The site on RsmG, a bacterial 16S rRNA (guanine(527)-N(7))-methyltransferase, poses a mixed chemical problem. Aliphatic and aromatic side chains form a greasy stretch, with lysine and arginine along one side and a glutamate on another. A binder has to cover nonpolar surface while leaving those charges either paired or in water. The candidate is an 81-residue minibinder that meets the site with two helices.

Target sequence: IKLLDIGAGAGFPSLPMKILYPALDVTIIDSLNKRILFLNHLADELGLENVHYYHGRAEDFAQDKDFRAQFDIVTARAVARMQILAELTIPFLKVGGRLLAL

Starting binder: QSRRKRMLERALRLLQRLLRLFEKYKKEFEEKIEEMEDDDDDDDDDEEEIEENKELVRDFDEFIKILKEIIPKVQELIAAQ

Folding the sequences together gives this model.
Amino acid sequence: IKLLDIGAGAGFPSLPMKILYPALDVTIIDSLNKRILFLNHLADELGLENVHYYHGRAEDFAQDKDFRAQFDIVTARAVARMQILAELTIPFLKVGGRLLAL
Amino acid sequence: QSRRKRMLERALRLLQRLLRLFEKYKKEFEEKIEEMEDDDDDDDDDEEEIEENKELVRDFDEFIKILKEIIPKVQELIAAQ
């Protein structure tokens, strides 16, 4: 099961979910590089595997073939209007995939 | 059922360690913010970094609260095994 965490989630809920479900393949995209470096460090200290980090804008990665329509679950912090949130997240979902707004 | 209990016990230890790491790094970033605010170098880049660190500290607070809610629930699941 492939999970994508976009935006200012700061690893919530993706790292606790990874701990509870070690088989999850987790990808994190965040525009704040400092948060990416911190989350990578945390995953390393906890010994978590198959956690992937990308610094950049979610909308840019959504046009990338390697990311578009590749995920079963997409999570995002619910700080944006729902229309904007949908436009950012839906391109990443597989058919039948689920969006988890926080 | 003993396999599930062991998996939940491992998850609990990792969640508790994650909580301690967030608390540790929150304090470290708070100290960095204080040091940067005390520095006489009035650099615009420092102001942006200060705000980025403050944003991280606010995120850490939110995560710490949520982890403190999740951990007891995992403990309850272990006890029910």

All structures and effects on binding here come from a prediction model, not from experiments. Each mutant carries replacements in the baseline, the best binder so far.

## Mutant 1

Leu15Phe + Phe60Tyr + Glu62Asn spans both helices. Binder Leu15 rests on target Pro16 and Ile19, Phe60 on target Phe38, and Glu62 pairs with target Arg77. The predicted consequence is preserved binding, and the baseline stays. Phe15 also reaches target Leu20, Tyr60 keeps its aromatic partner, and Asn62 loses the salt bridge. Small gains and losses may cancel.

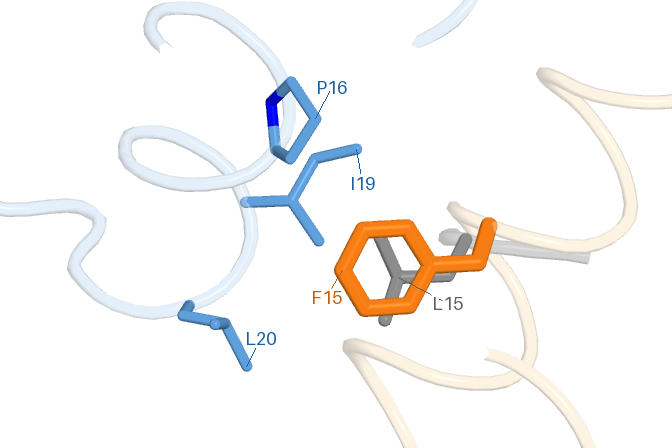
Leu15Phe beside target Pro16, Ile19 and Leu20, with the old side chain gray, the new one orange and target residues blue. Dashes in these pictures mark polar contacts in a single prediction; the description keeps to bonds found in a majority of the models.

## Mutant 2

In Leu18Val + Glu62Val + Phe63Lys, the outgoing leucine touches target Pro16 and Leu46, the glutamate Arg77, and the phenylalanine loop residues Gly9, Ala10 and Phe12. Following these replacements, the modeled complex is about equally stable, so none is kept. Val18 meets target Leu42 and Leu46, Val62 gives up the salt bridge, and Lys63 lies on target Phe12. Its hydrogen bond to the target's Ala10 backbone may compensate for the missing ring.

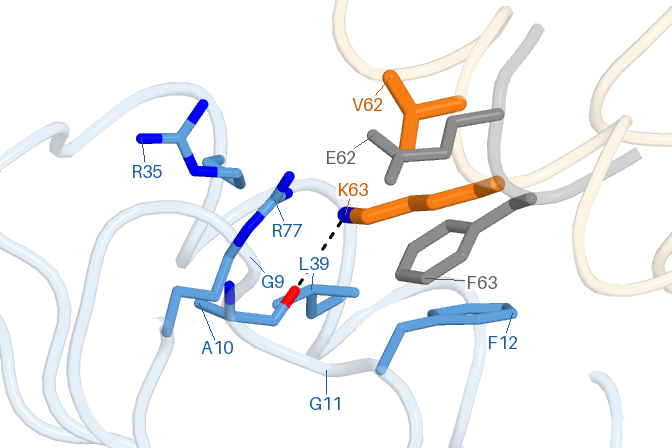
Phe63Lys and Glu62Val near target Ala10, Phe12 and Arg77.

## Mutant 3

Ala11Phe + Glu55Tyr replaces an alanine that grazes target Ile19 and Leu20 and a glutamate paired with target Arg35. Here the pair lowers predicted binding and is dropped. The model cannot place this mutant reliably, so crowding at binder position 11 and loss of the salt bridge remain guesses.

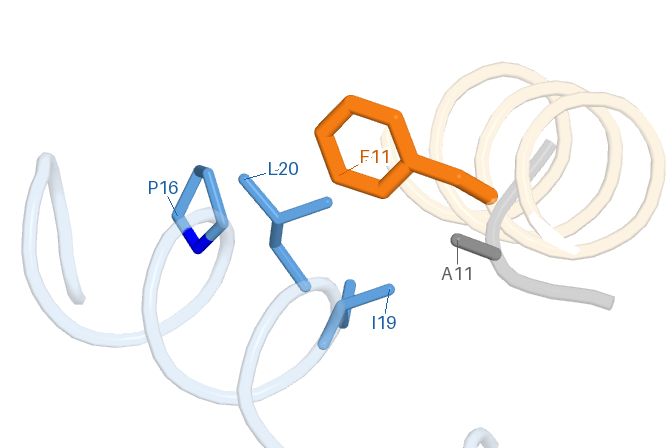
Ala11Phe with target Pro16, Ile19 and Leu20.

## Mutant 4

Phe63Trp + Ile66Trp enlarges two helix 2 residues that share target Phe12. The modeled complex suggests essentially unchanged binding, and the baseline stands. Both indoles touch that ring, with Trp63 extending to target Phe38 and Trp66 to target Pro16. Extra bulk appears to fit here without paying off.

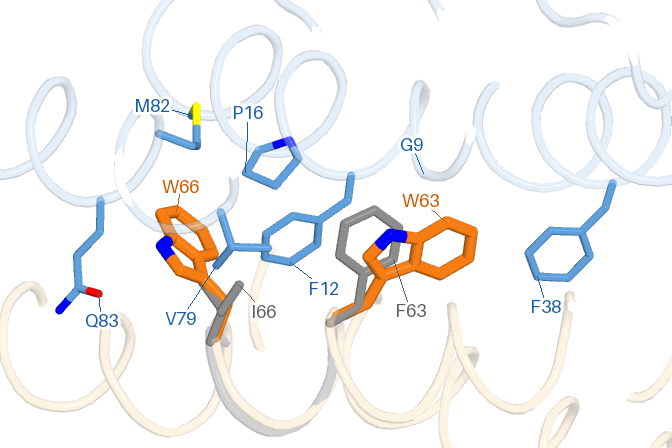
Phe63Trp and Ile66Trp near target Gly9, Phe12, Pro16 and Phe38, with the old binder overlaid on the new pose.

## Mutant 5

Asn53Asp + Leu56Ile + Ile66Ala lies along helix 2. Asn53 hydrogen-bonds to target Lys34, Leu56 leans on target Lys34 and Arg35, and Ile66 on target Phe12. The computed effect on binding is neutral, and nothing carries forward. Asp53 forms a salt bridge to target Lys34, Ile56 touches target Leu32 and Lys34, and Ala66 still reaches its partner. Binder Lys32 now sits near target Lys34, where repulsion may offset the new pairing.

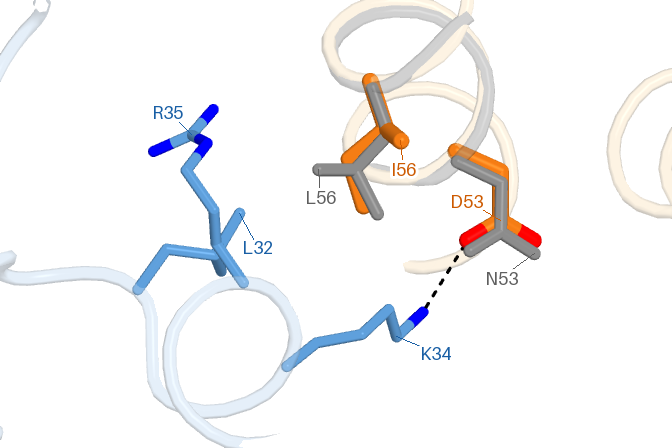
Leu56Ile and Asn53Asp with target Leu32, Lys34 and Arg35.

## Mutant 6

Glu49Met + Asp59Ser removes two helix 2 acids, the first paired with target Lys34, the second with target Arg35 and Arg77. The expected consequence is much the same binding, leaving the baseline in place. Both new side chains only brush the target. The lost salt bridges may be worth little, as is common when water competes for the charges.

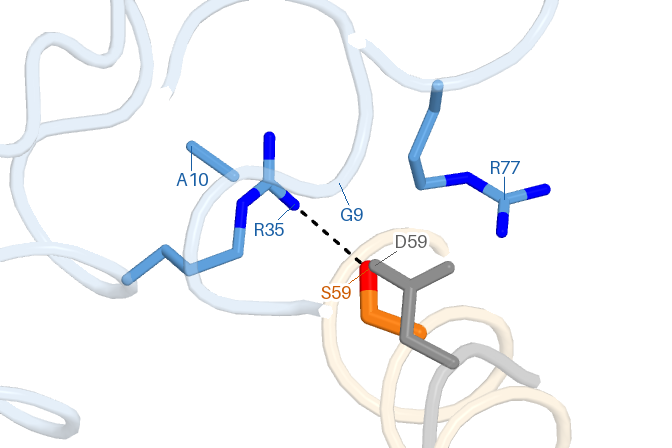
Asp59Ser beside target Gly9, Ala10, Arg35 and Arg77.

## Mutant 7

Phe22Asp + Phe63Ala takes a ring from each helix. Phe22 covers target Phe38 and Leu42, and Phe63 covers target Gly9, Ala10 and Phe12. Following the change, the complex is predicted to be more stable, and this becomes the baseline. Neither new residue makes much contact, while binder Leu18 gains target Leu42. The helices may settle better without the rings, but the contacts do not really explain the gain.

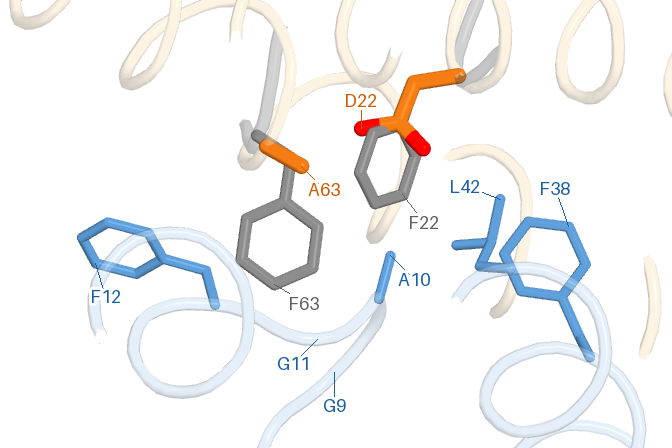
Phe63Ala and Phe22Asp near target Gly9, Ala10, Phe12, Phe38 and Leu42.

## Mutant 8

Ala11Met + Leu18Ile alters helix 1, where Ala11 skims target Ile19 and Leu20, and Leu18 nestles among target Pro16, Leu42 and Leu46. Here the replacements sharply lower predicted binding and are discarded. No dependable pose emerges. Methionine may need too much room, or isoleucine may fit poorly; this mutant cannot separate the two.

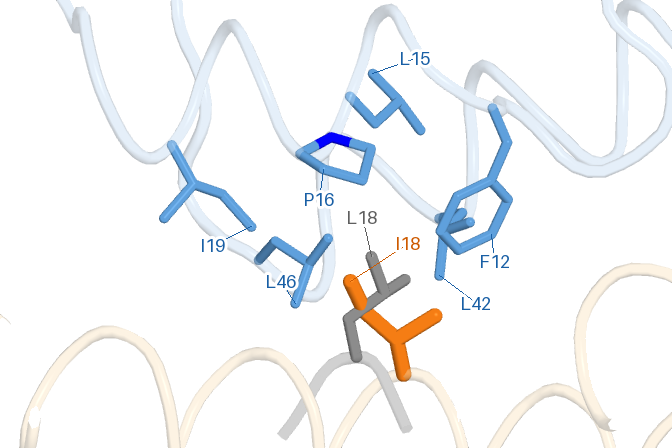
Leu18Ile among target Pro16, Ile19, Leu42 and Leu46.

## Mutant 9

Next is Leu15Ile + Asp22Ile + Ile70Lys. Binder Leu15 contacts target Pro16 and Ile19, whereas Asp22 hardly reaches target Phe38 and Leu42, and Ile70 hardly reaches target Phe12 and Pro16. The model suggests no real change in binding, so the baseline holds. Ile15 retains only target Ile19, Ile22 stays marginal, and Lys70 finds no lasting partner. Binder Leu67 picks up target Phe12, perhaps balancing the loss.

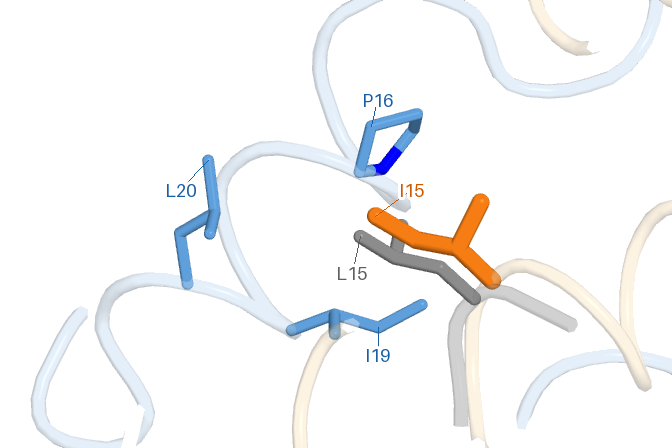
Leu15Ile with target Pro16, Ile19 and Leu20.

## Mutant 10

Leu18Tyr + Glu52Asp changes the leucine amid target Pro16, Leu42 and Leu46, and a glutamate that touches target Leu32 and pairs with target Lys34. The predicted effect is neutral, and neither is adopted. Tyr18 keeps the leucine's partners, adds target Phe12 and Leu15, and hydrogen-bonds to the target's Ala10 backbone. The shorter Asp52 loses its salt bridge. A ring seems to fit at position 18, though any benefit could be masked.

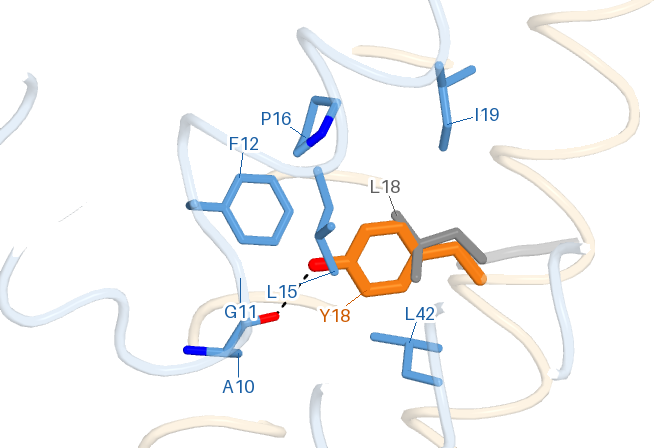
Leu18Tyr among target Ala10, Phe12, Leu15, Pro16 and Leu42.

## Mutant 11

Ala11Ile + Asn53Gln + Asp59Phe involves both helices. Ala11 lies near target Ile19 and Leu20, Asn53 hydrogen-bonds to target Lys34, and Asp59 sits on target Gly9 and Ala10 while pairing with Arg35. The computed consequence is weakened binding, so the set is rejected. Phe59 meets target Gly9, Arg35 and Leu39, but Ile11 adds no packing and Gln53 loses the hydrogen bond. The salt bridges from binder positions 49, 55 and 59 vanish, and losing so much polar pairing at once may be the cost.

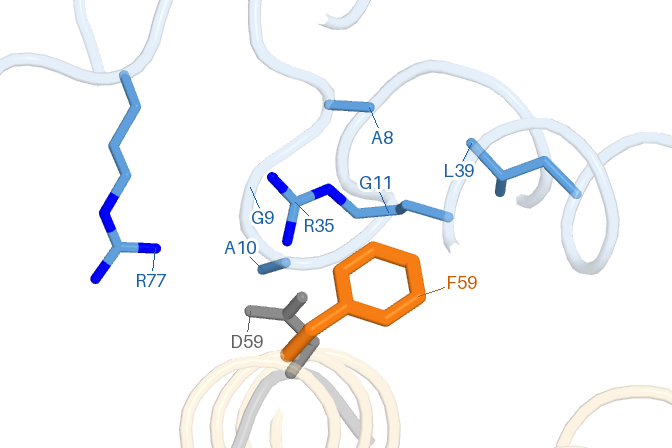
Asp59Phe near target Gly9, Ala10, Arg35 and Leu39.

## Mutant 12

Leu56Pro + Phe60Ala affects adjacent turns of helix 2. Leu56 rests against target Leu32, Lys34 and Arg35, and Phe60 against target Ala10 and Phe38. Following these replacements, the modeled complex is far less stable, and the baseline remains. Neither position holds onto the target, and binder Glu49 and Asn53 both release target Lys34. Proline probably distorts the helix while alanine strips away nonpolar surface.

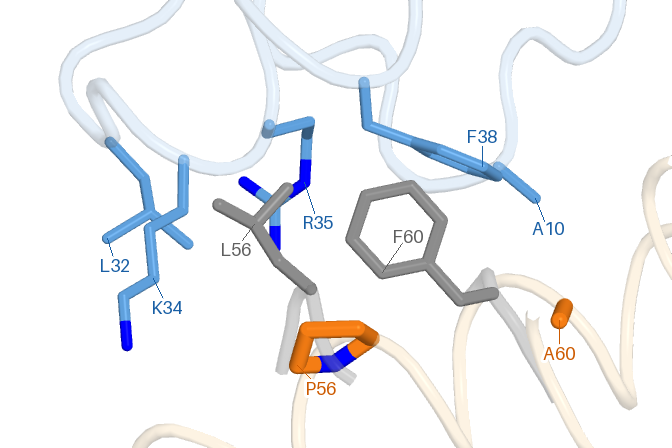
Leu56Pro and Phe60Ala with target Ala10, Leu32, Lys34, Arg35 and Phe38.

## Mutant 13

In Tyr25Thr + Leu56Lys + Val74Tyr, the outgoing tyrosine covers target Phe38, His41 and Leu42 and hydrogen-bonds to the histidine. Leu56 contacts target Leu32, Lys34 and Arg35, and Val74 grazes target Leu20. Here the combination greatly lowers predicted binding and is set aside. Its placement is uncertain. Losing the ring and putting lysine beside positive target residues are both plausible causes.

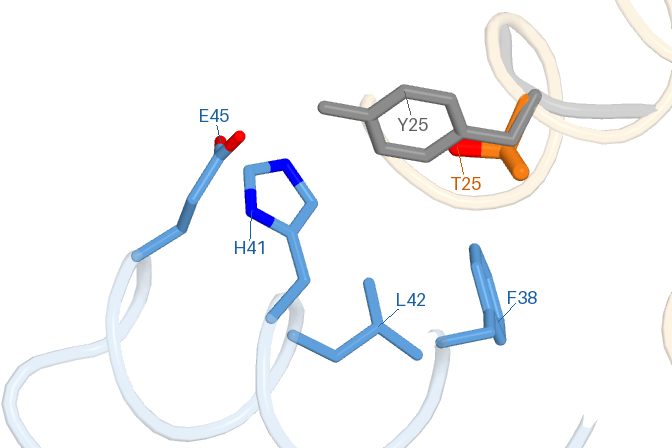
Tyr25Thr near target Phe38, His41, Leu42 and Glu45, with the mutant overlaid on the earlier design's pose.

## Mutant 14

Leu14Met + Leu18Ile exchanges two helix 1 leucines, the first on target Ile19 and Leu46, the second on target Pro16, Leu42 and Leu46. The model suggests much looser binding than the baseline, which is retained. There is no trustworthy pose to inspect. Ile18 is the shared suspect with mutant 8, but it is never tested alone, and the tolerated valine in mutant 2 argues against blaming beta-branching as such.

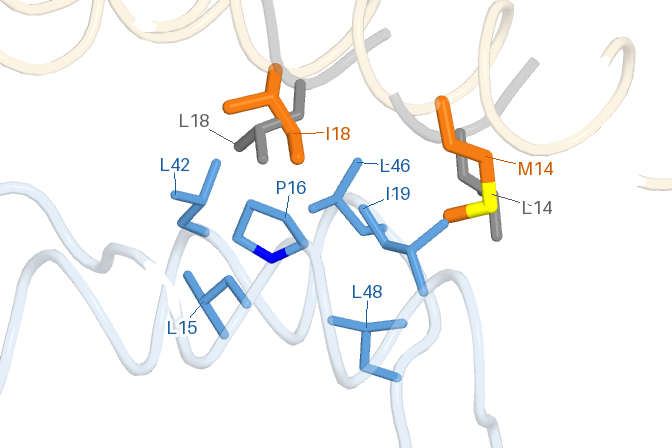
Leu18Ile and Leu14Met beside target Pro16, Ile19, Leu42 and Leu46.

## Mutant 15

Leu56Ile + Phe60Ile revisits the leucine on target Leu32, Lys34 and Arg35 and the ring on target Ala10 and Phe38. The predicted effect on binding is positive, and both enter the baseline. Ile56 keeps the same partners, Ile60 holds target Phe38, and binder Phe29 now reaches target Lys34 and Phe38. A smaller residue at position 60 may let that ring approach, though neither replacement is isolated.

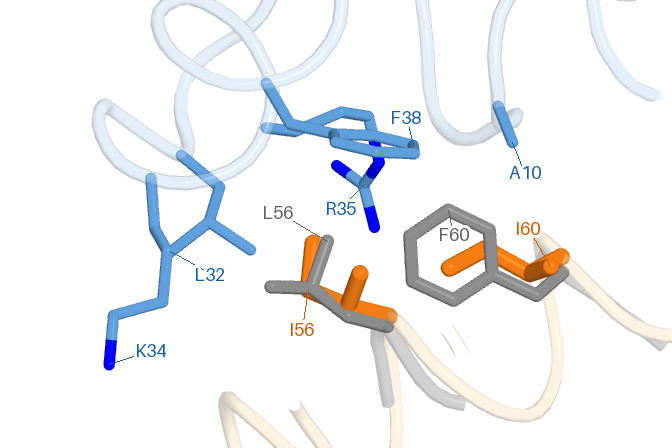
Leu56Ile and Phe60Ile with target Ala10, Leu32, Lys34, Arg35 and Phe38.

## Mutant 16

Asp22Glu + Ile66Gly + Ile70Leu follows. Asp22 only skims target Phe38 and Leu42, Ile66 lies on target Phe12, and Ile70 just reaches target Pro16. The computed consequence is strengthened binding, making this the baseline. Glu22 stays peripheral, Leu70 settles on target Pro16, and binder Leu67 takes over target Phe12 as Gly66 largely lets go. Binder Ile56 gains target Phe38, although Tyr25 leaves target His41. The gain may reflect a better seating of helix 2.

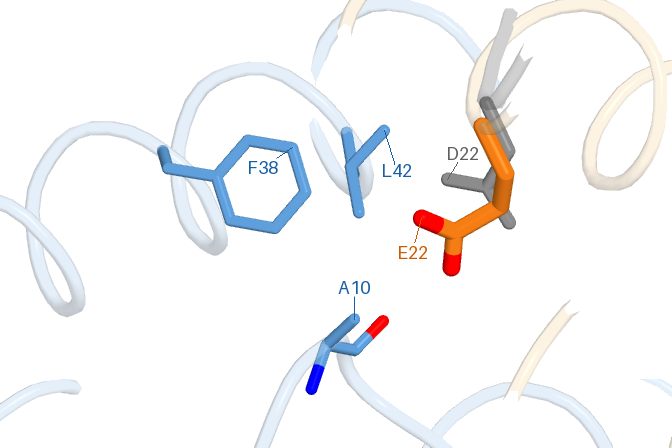
Asp22Glu near target Ala10, Phe38 and Leu42.

## Mutant 17

Leu14Tyr + Leu18Ala enlarges the leucine on target Ile19 and trims the one on target Pro16, Leu42 and Leu46. Following this exchange, the predicted complex is much less stable, and neither replacement is kept. Tyr14 touches target Ile19 and Leu48, but Ala18 retains only target Leu46. Alanine likely leaves a hollow that the tyrosine cannot fill.

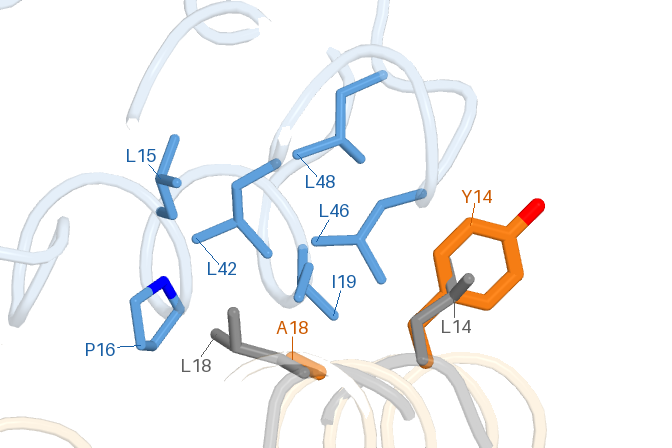
Leu18Ala and Leu14Tyr among target Pro16, Ile19, Leu42, Leu46 and Leu48.

## What the target asks of a binder

The best design is mutant 16, predicted to bind far better than the start. It carries Phe22Glu + Leu56Ile + Phe60Ile + Phe63Ala + Ile66Gly + Ile70Leu.

Final binder: QSRRKRMLERALRLLQRLLRLEEKYKKEFEEKIEEMEDDDDDDDDDEEEIEENKEIVRDIDEAIKGLKELIPKVQELIAAQ

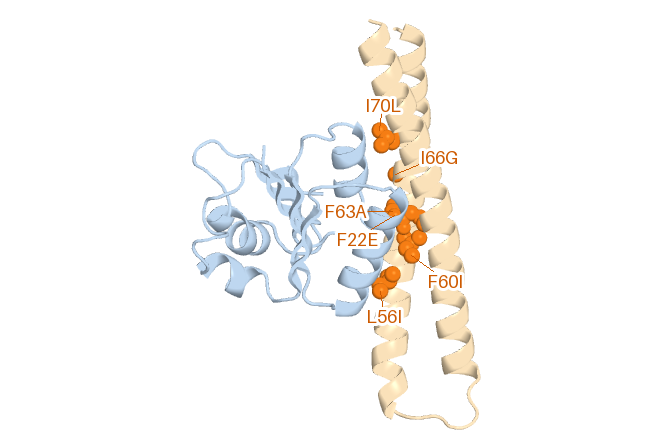
The final complex, with the target pale blue, the binder pale orange and side chains that differ from the start as orange spheres.

The predictions favor a nonpolar face on binder helix 1: a small Ala11, leucines at 14, 15, 18 and 21, and rings at 25 and 29. Together these cover target Pro16, Ile19, Leu20, Phe38, Leu42 and Leu46. On helix 2 they favor medium aliphatic side chains, with Ile56 and Ile60 against target Phe38, Leu67 on target Phe12 and Leu70 on target Pro16. Binder positions 22, 63 and 66 do not appear to need large hydrophobic residues, and added contacts alone do not ensure a predicted gain.

Binder acids at 49, 52, 55, 59 and 62, along with Asn53, complement target Lys34, Arg35 and Arg77. The model tolerates losing some of these pairings, while a broader loss accompanies weaker predicted binding.

The predictions disfavor mutants that enlarge position 11, replace Leu14, put alanine or isoleucine at 18, shorten Tyr25, place proline or lysine at 56, or cut position 60 to alanine. Each of these comes with other replacements, so the warnings apply most firmly to the combinations tried.